The target is a DUF4406 domain-containing protein from Flavobacterium.

Target sequence: MSIKKIYIAGKVTGLPPQEVKDKFSTAQATIEKLGFEAVNPIEVVKDFDIPWDVAMRKCIKALADCDAILVLDDWNDSKVAKIEIRLAIVLELEIFYNKPDFMPVVDPNNKHYFII

Starting minibinder sequence: MSGRQEVIEEIREYMENNPVVRRAMEGLSEEDKRAIERVFESGDRVAILRLFNAFDWMSRSPGTESERERFVRAVRRVIEPYL

Structure prediction before any mutation:
Amino acid sequence: MSIKKIYIAGKVTGLPPQEVKDKFSTAQATIEKLGFEAVNPIEVVKDFDIPWDVAMRKCIKALADCDAILVLDDWNDSKVAKIEIRLAIVLELEIFYNKPDFMPVVDPNNKHYFII
Amino acid sequence: MSGRQEVIEEIREYMENNPVVRRAMEGLSEEDKRAIERVFESGDRVAILRLFNAFDWMSRSPGTESERERFVRAVRRVIEPYL
């Protein structure tokens, strides 16, 4: 099974809009240079004036179509990113962390659980 | 230059010109460094992305001993099949 599509997860809310756009675009560029398709939630949503639940539904649909998730190093400060990581674990997506040594807690007898 | 080669060159730029990364690389053996080169030669996109993430993170790090140890473990995890 090959990885083709990689979803980018990271903090959006509470950051300057241009900083958010640049952060996600930088990650997208690296993914694309390596020949993967990047799924950038900033581009998926496009209009951030829409209701939060509508935006979240768009992002969940996009994540479900991916093979992997790239987790940016500010994920822990983001409610949305935490949800997306939990979904990626449940969906058994390949997980790339932008910060070394972060690993989900894994029960040796059960591969599927979340960090609380 | 292909997109993959651009990412490899970004990693090499960190190796050559970033003092924090250079200090962290002292924790890697010569065998480890040769294995990094084998990853580049292999064209394994997943391994290259994981190396890029480790080097890019280290380049932005304060460079404490704890962070250098994390970097070494992350790199060794990626290169193990190439040793």

Every structure and every effect on binding described here comes from computational prediction, with nothing measured in the lab.

What happens in round 1, when the binder's phenylalanine 52 changes to methionine and alanine 74 to threonine? Phe52 rests against the target's Thr30, and Ala74 against its Pro100.

Result: Predicted affinity falls sharply, and the binder can no longer be placed reliably. Losing the ring or crowding Pro100 could be responsible. The starting sequence remains the working design.

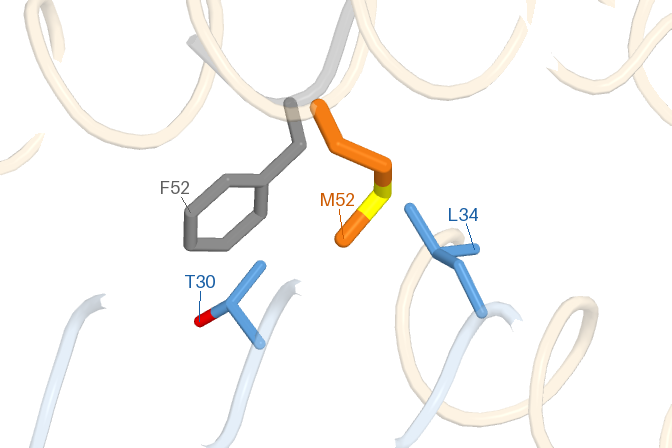
Phenylalanine 52 to methionine near target Thr30 and Leu34, with the old side chain gray, the new one orange and target residues blue. These views use one predicted model apiece and draw its polar contacts as dashes; the text goes by what most predictions agree on, which may be fewer bonds.

What does round 2's change of leucine 49 to glutamate do? This binder leucine, in helix 4, lies against the target's Leu34 and Phe96.

Result: The change is predicted to impair binding severely, leaving no dependable bound structure. Burying a charge against two hydrophobic side chains is probably costly.

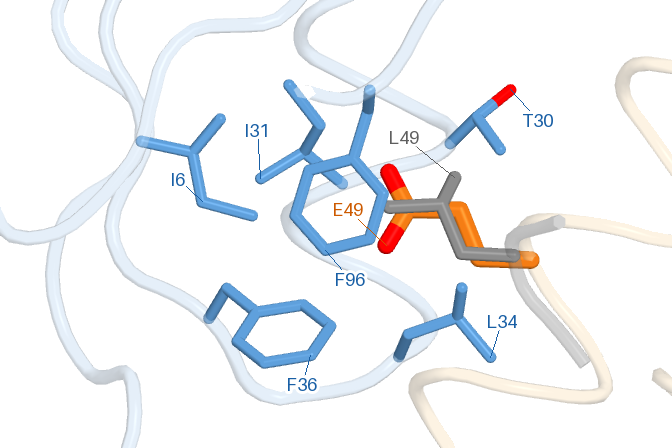
Leucine 49 to glutamate, overlaid on the earlier pose near target Leu34, Phe36 and Phe96.

How does the binder respond to arginine 45 to valine in round 3? Arg45 hydrogen-bonds to the target backbone at Ile3, Leu34 and Gly35, and leans on target Phe36.

Result: Predicted affinity falls steeply, and the binder's placement becomes uncertain. Valine may offer too little packing to make up for those hydrogen bonds.

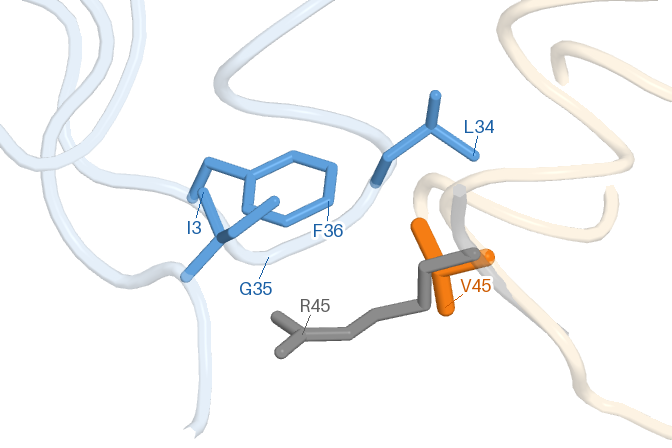
Arginine 45 to valine, overlaid on the earlier pose near target Ile3, Leu34, Gly35 and Phe36.

What about glutamate 6 to methionine in round 4? Glu6, in the binder's first helix, forms a salt bridge with target Lys33.

Result: This is predicted to improve binding, and Met6 joins the working design. Methionine packs against Lys33, while binder Asn53 gains contact with target Tyr97. Lysine's long hydrocarbon stem may suit a nonpolar neighbor, especially with binder Glu10 available to pair with its charge.

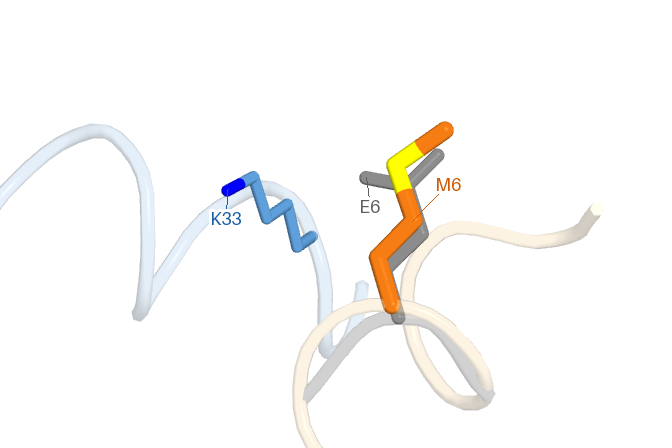
Glutamate 6 to methionine beside target Lys33.

Where does round 5 lead, with isoleucine 48 to tyrosine and arginine 50 to asparagine? Binder Ile48 touches target Leu34. Arg50 forms a salt bridge with the target's Glu94, hydrogen-bonds to its Ile95 backbone and lies against its Phe96.

Result: The pair is predicted to diminish binding greatly, and no convincing complex emerges. Tyrosine may be too bulky, or asparagine too short and uncharged to replace arginine.

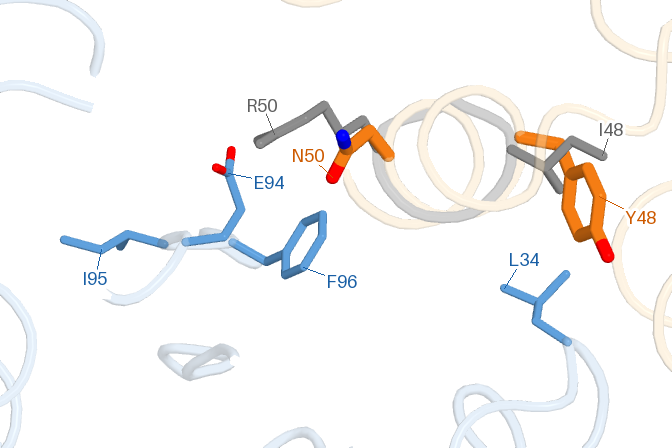
Isoleucine 48 to tyrosine and arginine 50 to asparagine, overlaid on the earlier pose near target Leu34, Glu94, Ile95 and Phe96.

What comes of arginine 45 to proline with asparagine 53 to leucine in round 6? Binder Arg45 currently bonds to the target backbone at Leu34 and Gly35 and touches Phe36. Binder Asn53 contacts target Tyr97 and Asn98, hydrogen-bonding to the Tyr97 backbone.

Result: Predicted affinity rises, and both changes are kept. Pro45 sits against target Leu34 and Phe36, Leu53 meets target Phe96 and Asn98, and binder Val46 now reaches Phe36. Broader hydrophobic packing plausibly outweighs the lost hydrogen bonds, though neither change can take the credit alone.

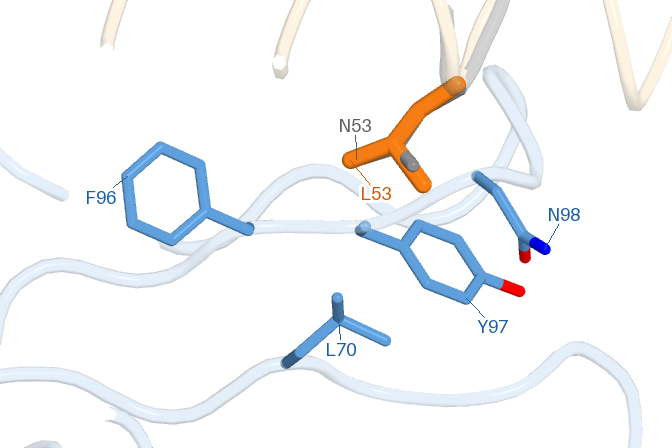
Asparagine 53 to leucine among target Leu70, Phe96, Tyr97 and Asn98.

Does aspartate 56 to asparagine matter in round 7? Binder Asp56 only grazes target Asn98.

Result: The change is predicted to boost binding and enters the working design. Asn56 is just as peripheral, but binder Leu53 now reaches target Leu70, and binder Arg60 hydrogen-bonds to Asn98. Removing a negative charge may help these neighbors settle; the residue's own contacts don't explain the gain.

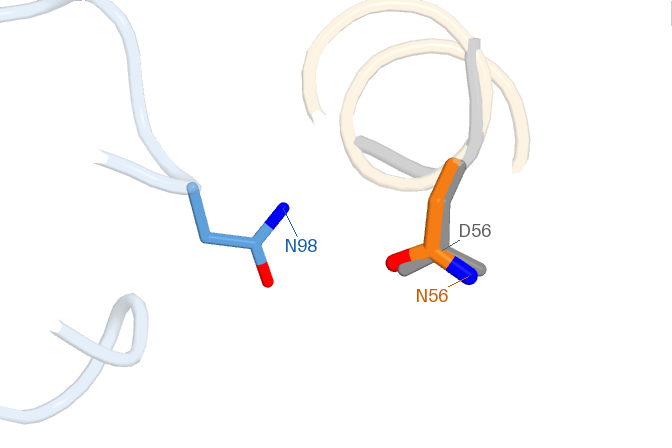
Aspartate 56 to asparagine beside target Asn98.

What if round 8 changes methionine 6 to glutamate and arginine 70 to glutamate? Binder Met6 lies along target Lys33, and Arg70, in helix 5, forms a salt bridge with target Asp101.

Result: Predicted affinity falls, so the working design stands. Glu6 regains its salt bridge, but Glu70 finds no stable partner, and hydrogen bonds to target Ile95 and Asn98 disappear despite added packing elsewhere. Undoing round 4 and reversing a charge near Asp101 may both contribute.

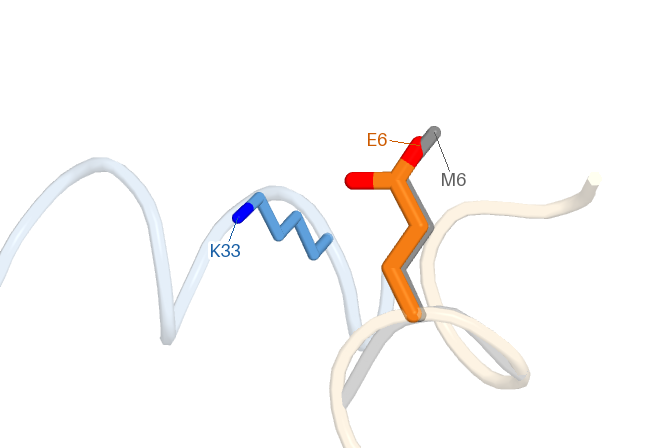
Methionine 6 to glutamate beside target Lys33.

How do isoleucine 48 to glutamine and arginine 50 to lysine fare in round 9? Binder Ile48 contacts target Leu34, while Arg50 engages target Glu94, Ile95 and Phe96.

Result: Together they are predicted to impair binding. Gln48 scarcely reaches Leu34. Lys50 keeps the salt bridge and packing but loses the Ile95 backbone bond, suggesting that charge is only part of arginine's job. Binder Glu10's salt bridge and the hydrogen bonds to target Asn98 also go.

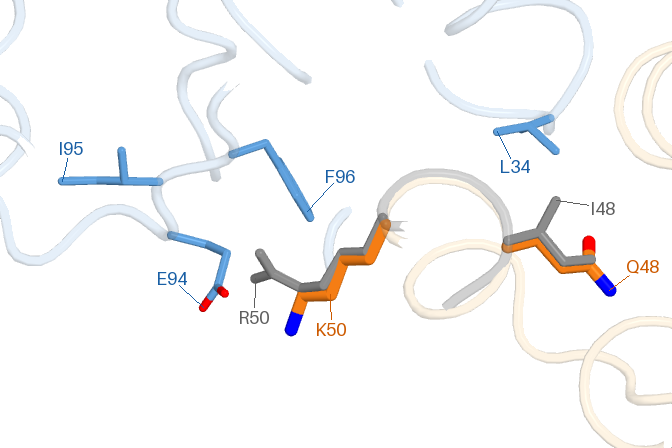
Isoleucine 48 to glutamine and arginine 50 to lysine near target Leu34, Glu94, Ile95 and Phe96.

What follows from arginine 4 to isoleucine and arginine 60 to lysine in round 10? Binder Arg4 shares a backbone hydrogen bond with target Lys33 and touches Leu34. Binder Arg60 pairs with target Asp73 and hydrogen-bonds to Asn98.

Result: The combination is predicted to diminish binding. Ile4 preserves the old contacts and Lys60 still pairs with Asp73, but binder positions 53 and 60 lose their bonds to Asn98. Lysine may be less able than arginine's forked tip to serve both partners.

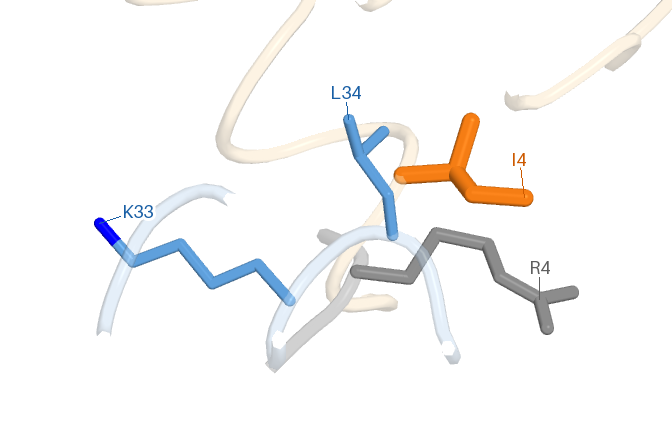
Arginine 4 to isoleucine beside target Lys33 and Leu34.

And leucine 53 to asparagine with tryptophan 57 to arginine, in round 11? Binder Leu53 packs against target Leu70, Phe96 and Asn98, with a backbone hydrogen bond to the last. Trp57 covers target Asn98, Lys99 and Pro100.

Result: Predicted affinity falls a long way, with no trustworthy bound arrangement. Both changes strip away hydrophobic surface, and Arg57 might also be repelled by Lys99.

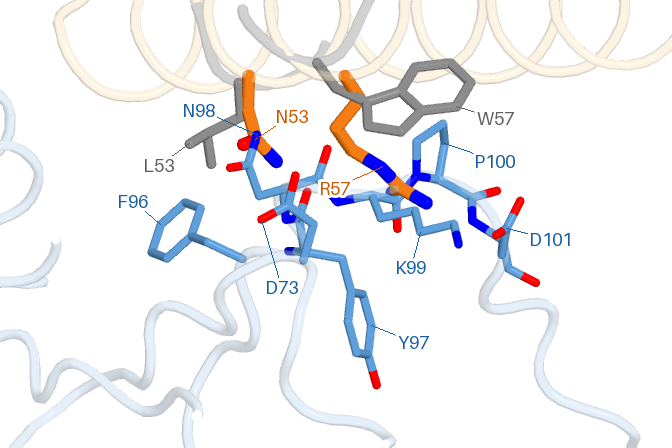
Leucine 53 to asparagine and tryptophan 57 to arginine, overlaid on the earlier pose near target Phe96, Asn98, Lys99 and Pro100.

What is the effect of proline 45 to leucine in round 12? Binder Pro45 nestles against target Leu34 and Phe36.

Result: Leucine is predicted to impair binding. It touches only Phe36, binder Val46 loses that ring, and the hydrogen bonds to target Asn98 vanish. Proline's compact, rigid shape may position helix 4 in a way that hydrophobicity alone cannot.

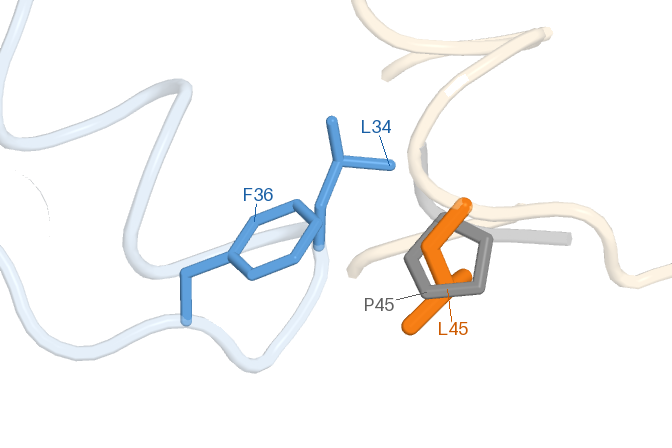
Proline 45 to leucine beside target Leu34 and Phe36.

How does arginine 60 to glutamate play out in round 13? The binder's arginine links target Asp73 and Asn98.

Result: Predicted affinity falls. Glu60 puts a negative charge beside Asp73, probably turning attraction into repulsion, and binder Leu53 loses its bond to Asn98. A new salt bridge from binder Arg73 to target Asp101 does not compensate.

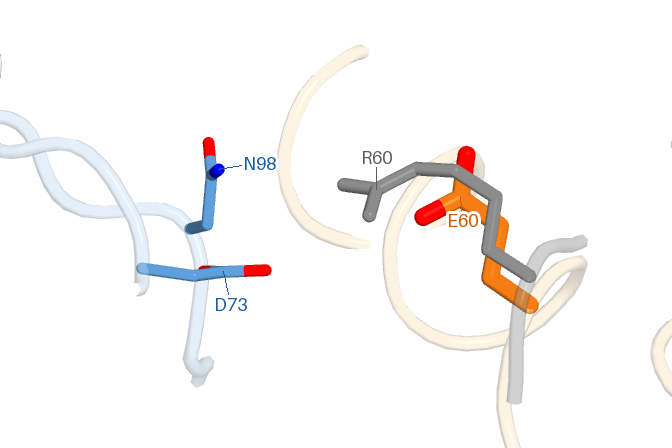
Arginine 60 to glutamate near target Asp73 and Asn98.

What do glutamate 10 to leucine and arginine 50 to phenylalanine bring in round 14? Binder Glu10 pairs with target Lys33, and Arg50 with target Glu94 while also contacting Ile95 and Phe96.

Result: They are predicted to diminish binding drastically, and the binder has no clear docking position. Neither replacement can form a salt bridge, a likely cause, though their separate costs are unknown.

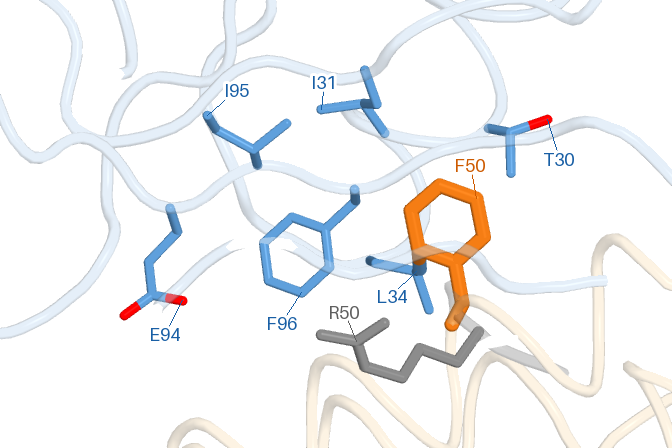
Arginine 50 to phenylalanine, overlaid on the earlier pose near target Glu94, Ile95 and Phe96.

What happens with tryptophan 57 to methionine in round 15? The binder's tryptophan spans the target loop at Asn98, Lys99 and Pro100.

Result: This change is predicted to impair binding. Met57 touches the same residues plus target Asp73, and binder Arg73 pairs with target Asp101, but the hydrogen bonds to Asn98 are lost. A broad, rigid ring may brace this loop better than a flexible chain.

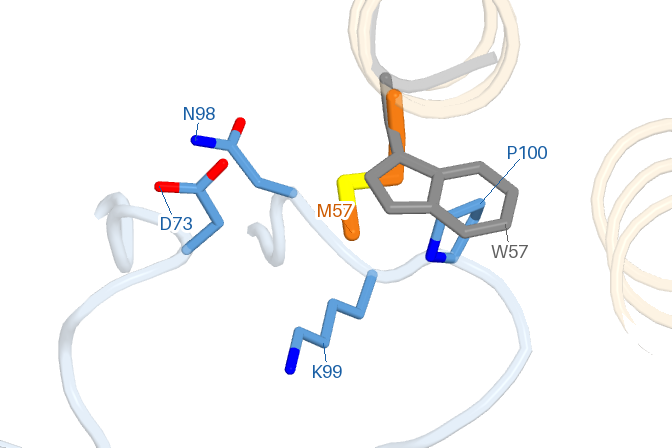
Tryptophan 57 to methionine near target Asp73, Asn98, Lys99 and Pro100.

How about leucine 49 to methionine and phenylalanine 52 to threonine in round 16? Binder Leu49 contacts target Leu34 and Phe96, and Phe52 covers target Thr30.

Result: Predicted affinity falls. Met49 keeps leucine's partners and adds target Ile31, but Thr52 only brushes Thr30 and Leu34, and the bonds to target Asn98 disappear. Losing the ring is a plausible cause, although position 52 is never changed alone.

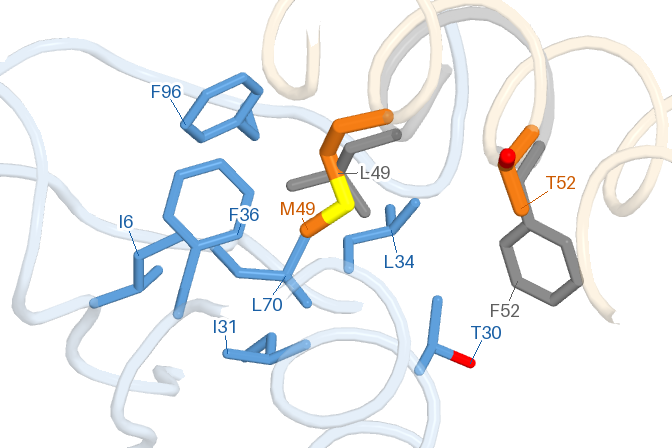
Leucine 49 to methionine and phenylalanine 52 to threonine near target Thr30, Ile31, Leu34 and Phe96.

What does leucine 49 to isoleucine do in round 17? This shifts a branch in the binder side chain facing target Leu34 and Phe96.

Result: It is predicted to impair binding severely. Ile49 touches the same residues, so the contacts don't explain the loss. Branching nearer the backbone may fit the helix or the target surface less well.

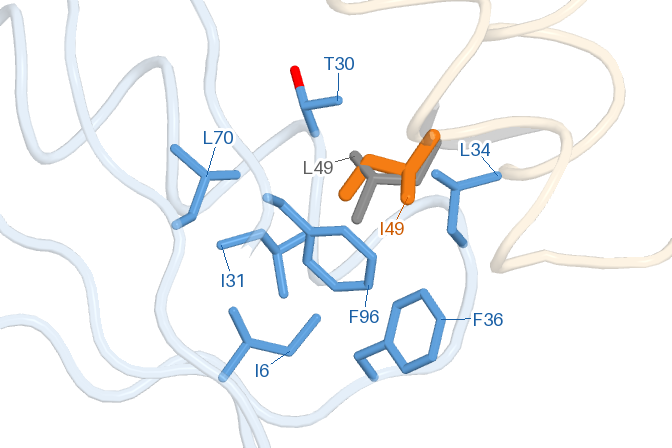
Leucine 49 to isoleucine among target Leu34, Phe36, Leu70 and Phe96.

Where do methionine 6 to leucine and arginine 50 to histidine take the binder in round 18? Met6 rests on target Lys33, and Arg50 engages target Glu94, Ile95 and Phe96.

Result: The pair is predicted to diminish binding. Leu6 hardly meets Lys33. His50 keeps Phe96 and hydrogen-bonds to Glu94, but lacks the salt bridge and backbone bond, and binder Arg60 loses its bond to target Asn98. Both replacements may simply be too short.

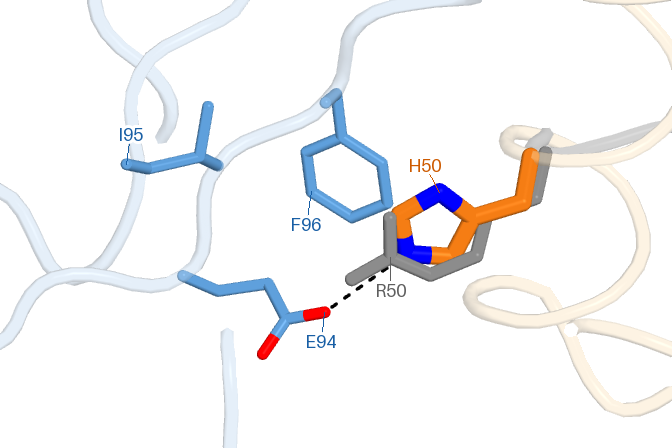
Arginine 50 to histidine beside target Glu94, Ile95 and Phe96.

The best design is the working design from round 7, with predicted binding far better than at the start. It carries glutamate 6 to methionine, arginine 45 to proline, asparagine 53 to leucine and aspartate 56 to asparagine.

Final sequence: MSGRQMVIEEIREYMENNPVVRRAMEGLSEEDKRAIERVFESGDPVAILRLFLAFNWMSRSPGTESERERFVRAVRRVIEPYL

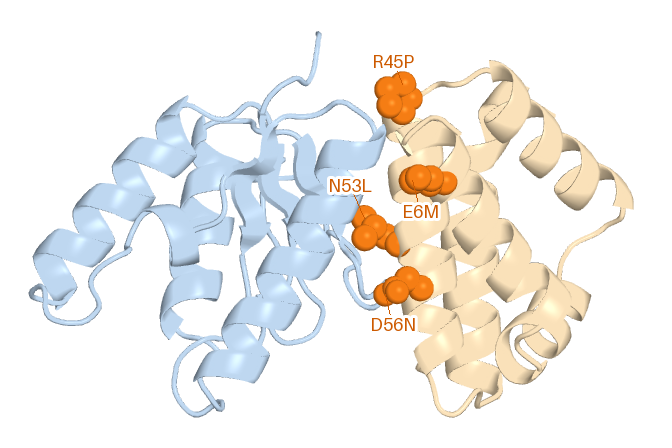
The whole final complex, with the target pale blue, the binder pale orange and side chains that differ from the start as orange spheres.

The predictions favor a closely fitted hydrophobic face on binder helix 4. Pro45, Val46, Ile48, Leu49, Phe52 and Leu53 together cover the target's Thr30, Leu34, Phe36, Leu70 and Phe96, while the large ring of binder Trp57 spans the target loop from Asn98 to Pro100. Shape appears to matter as much as oiliness, particularly for leucine at 49 and proline at 45.

Around that face, they favor binder arginines at 50, 60 and 70, opposite target Glu94, Asp73 and Asp101 respectively, and a neutral asparagine at 56. Target Lys33 seems best served by binder Met6 for packing and Glu10 for charge.

They argue against a charge or an isoleucine at binder position 49, an acid at 60 and a methionine in place of Trp57. Replacing binder Ile48, Arg50, Phe52 or Arg70 also looks unfavorable, though that evidence comes only from paired changes. Many variants with lower predicted affinity lose hydrogen bonds to target Asn98, so those are worth checking even after a distant change.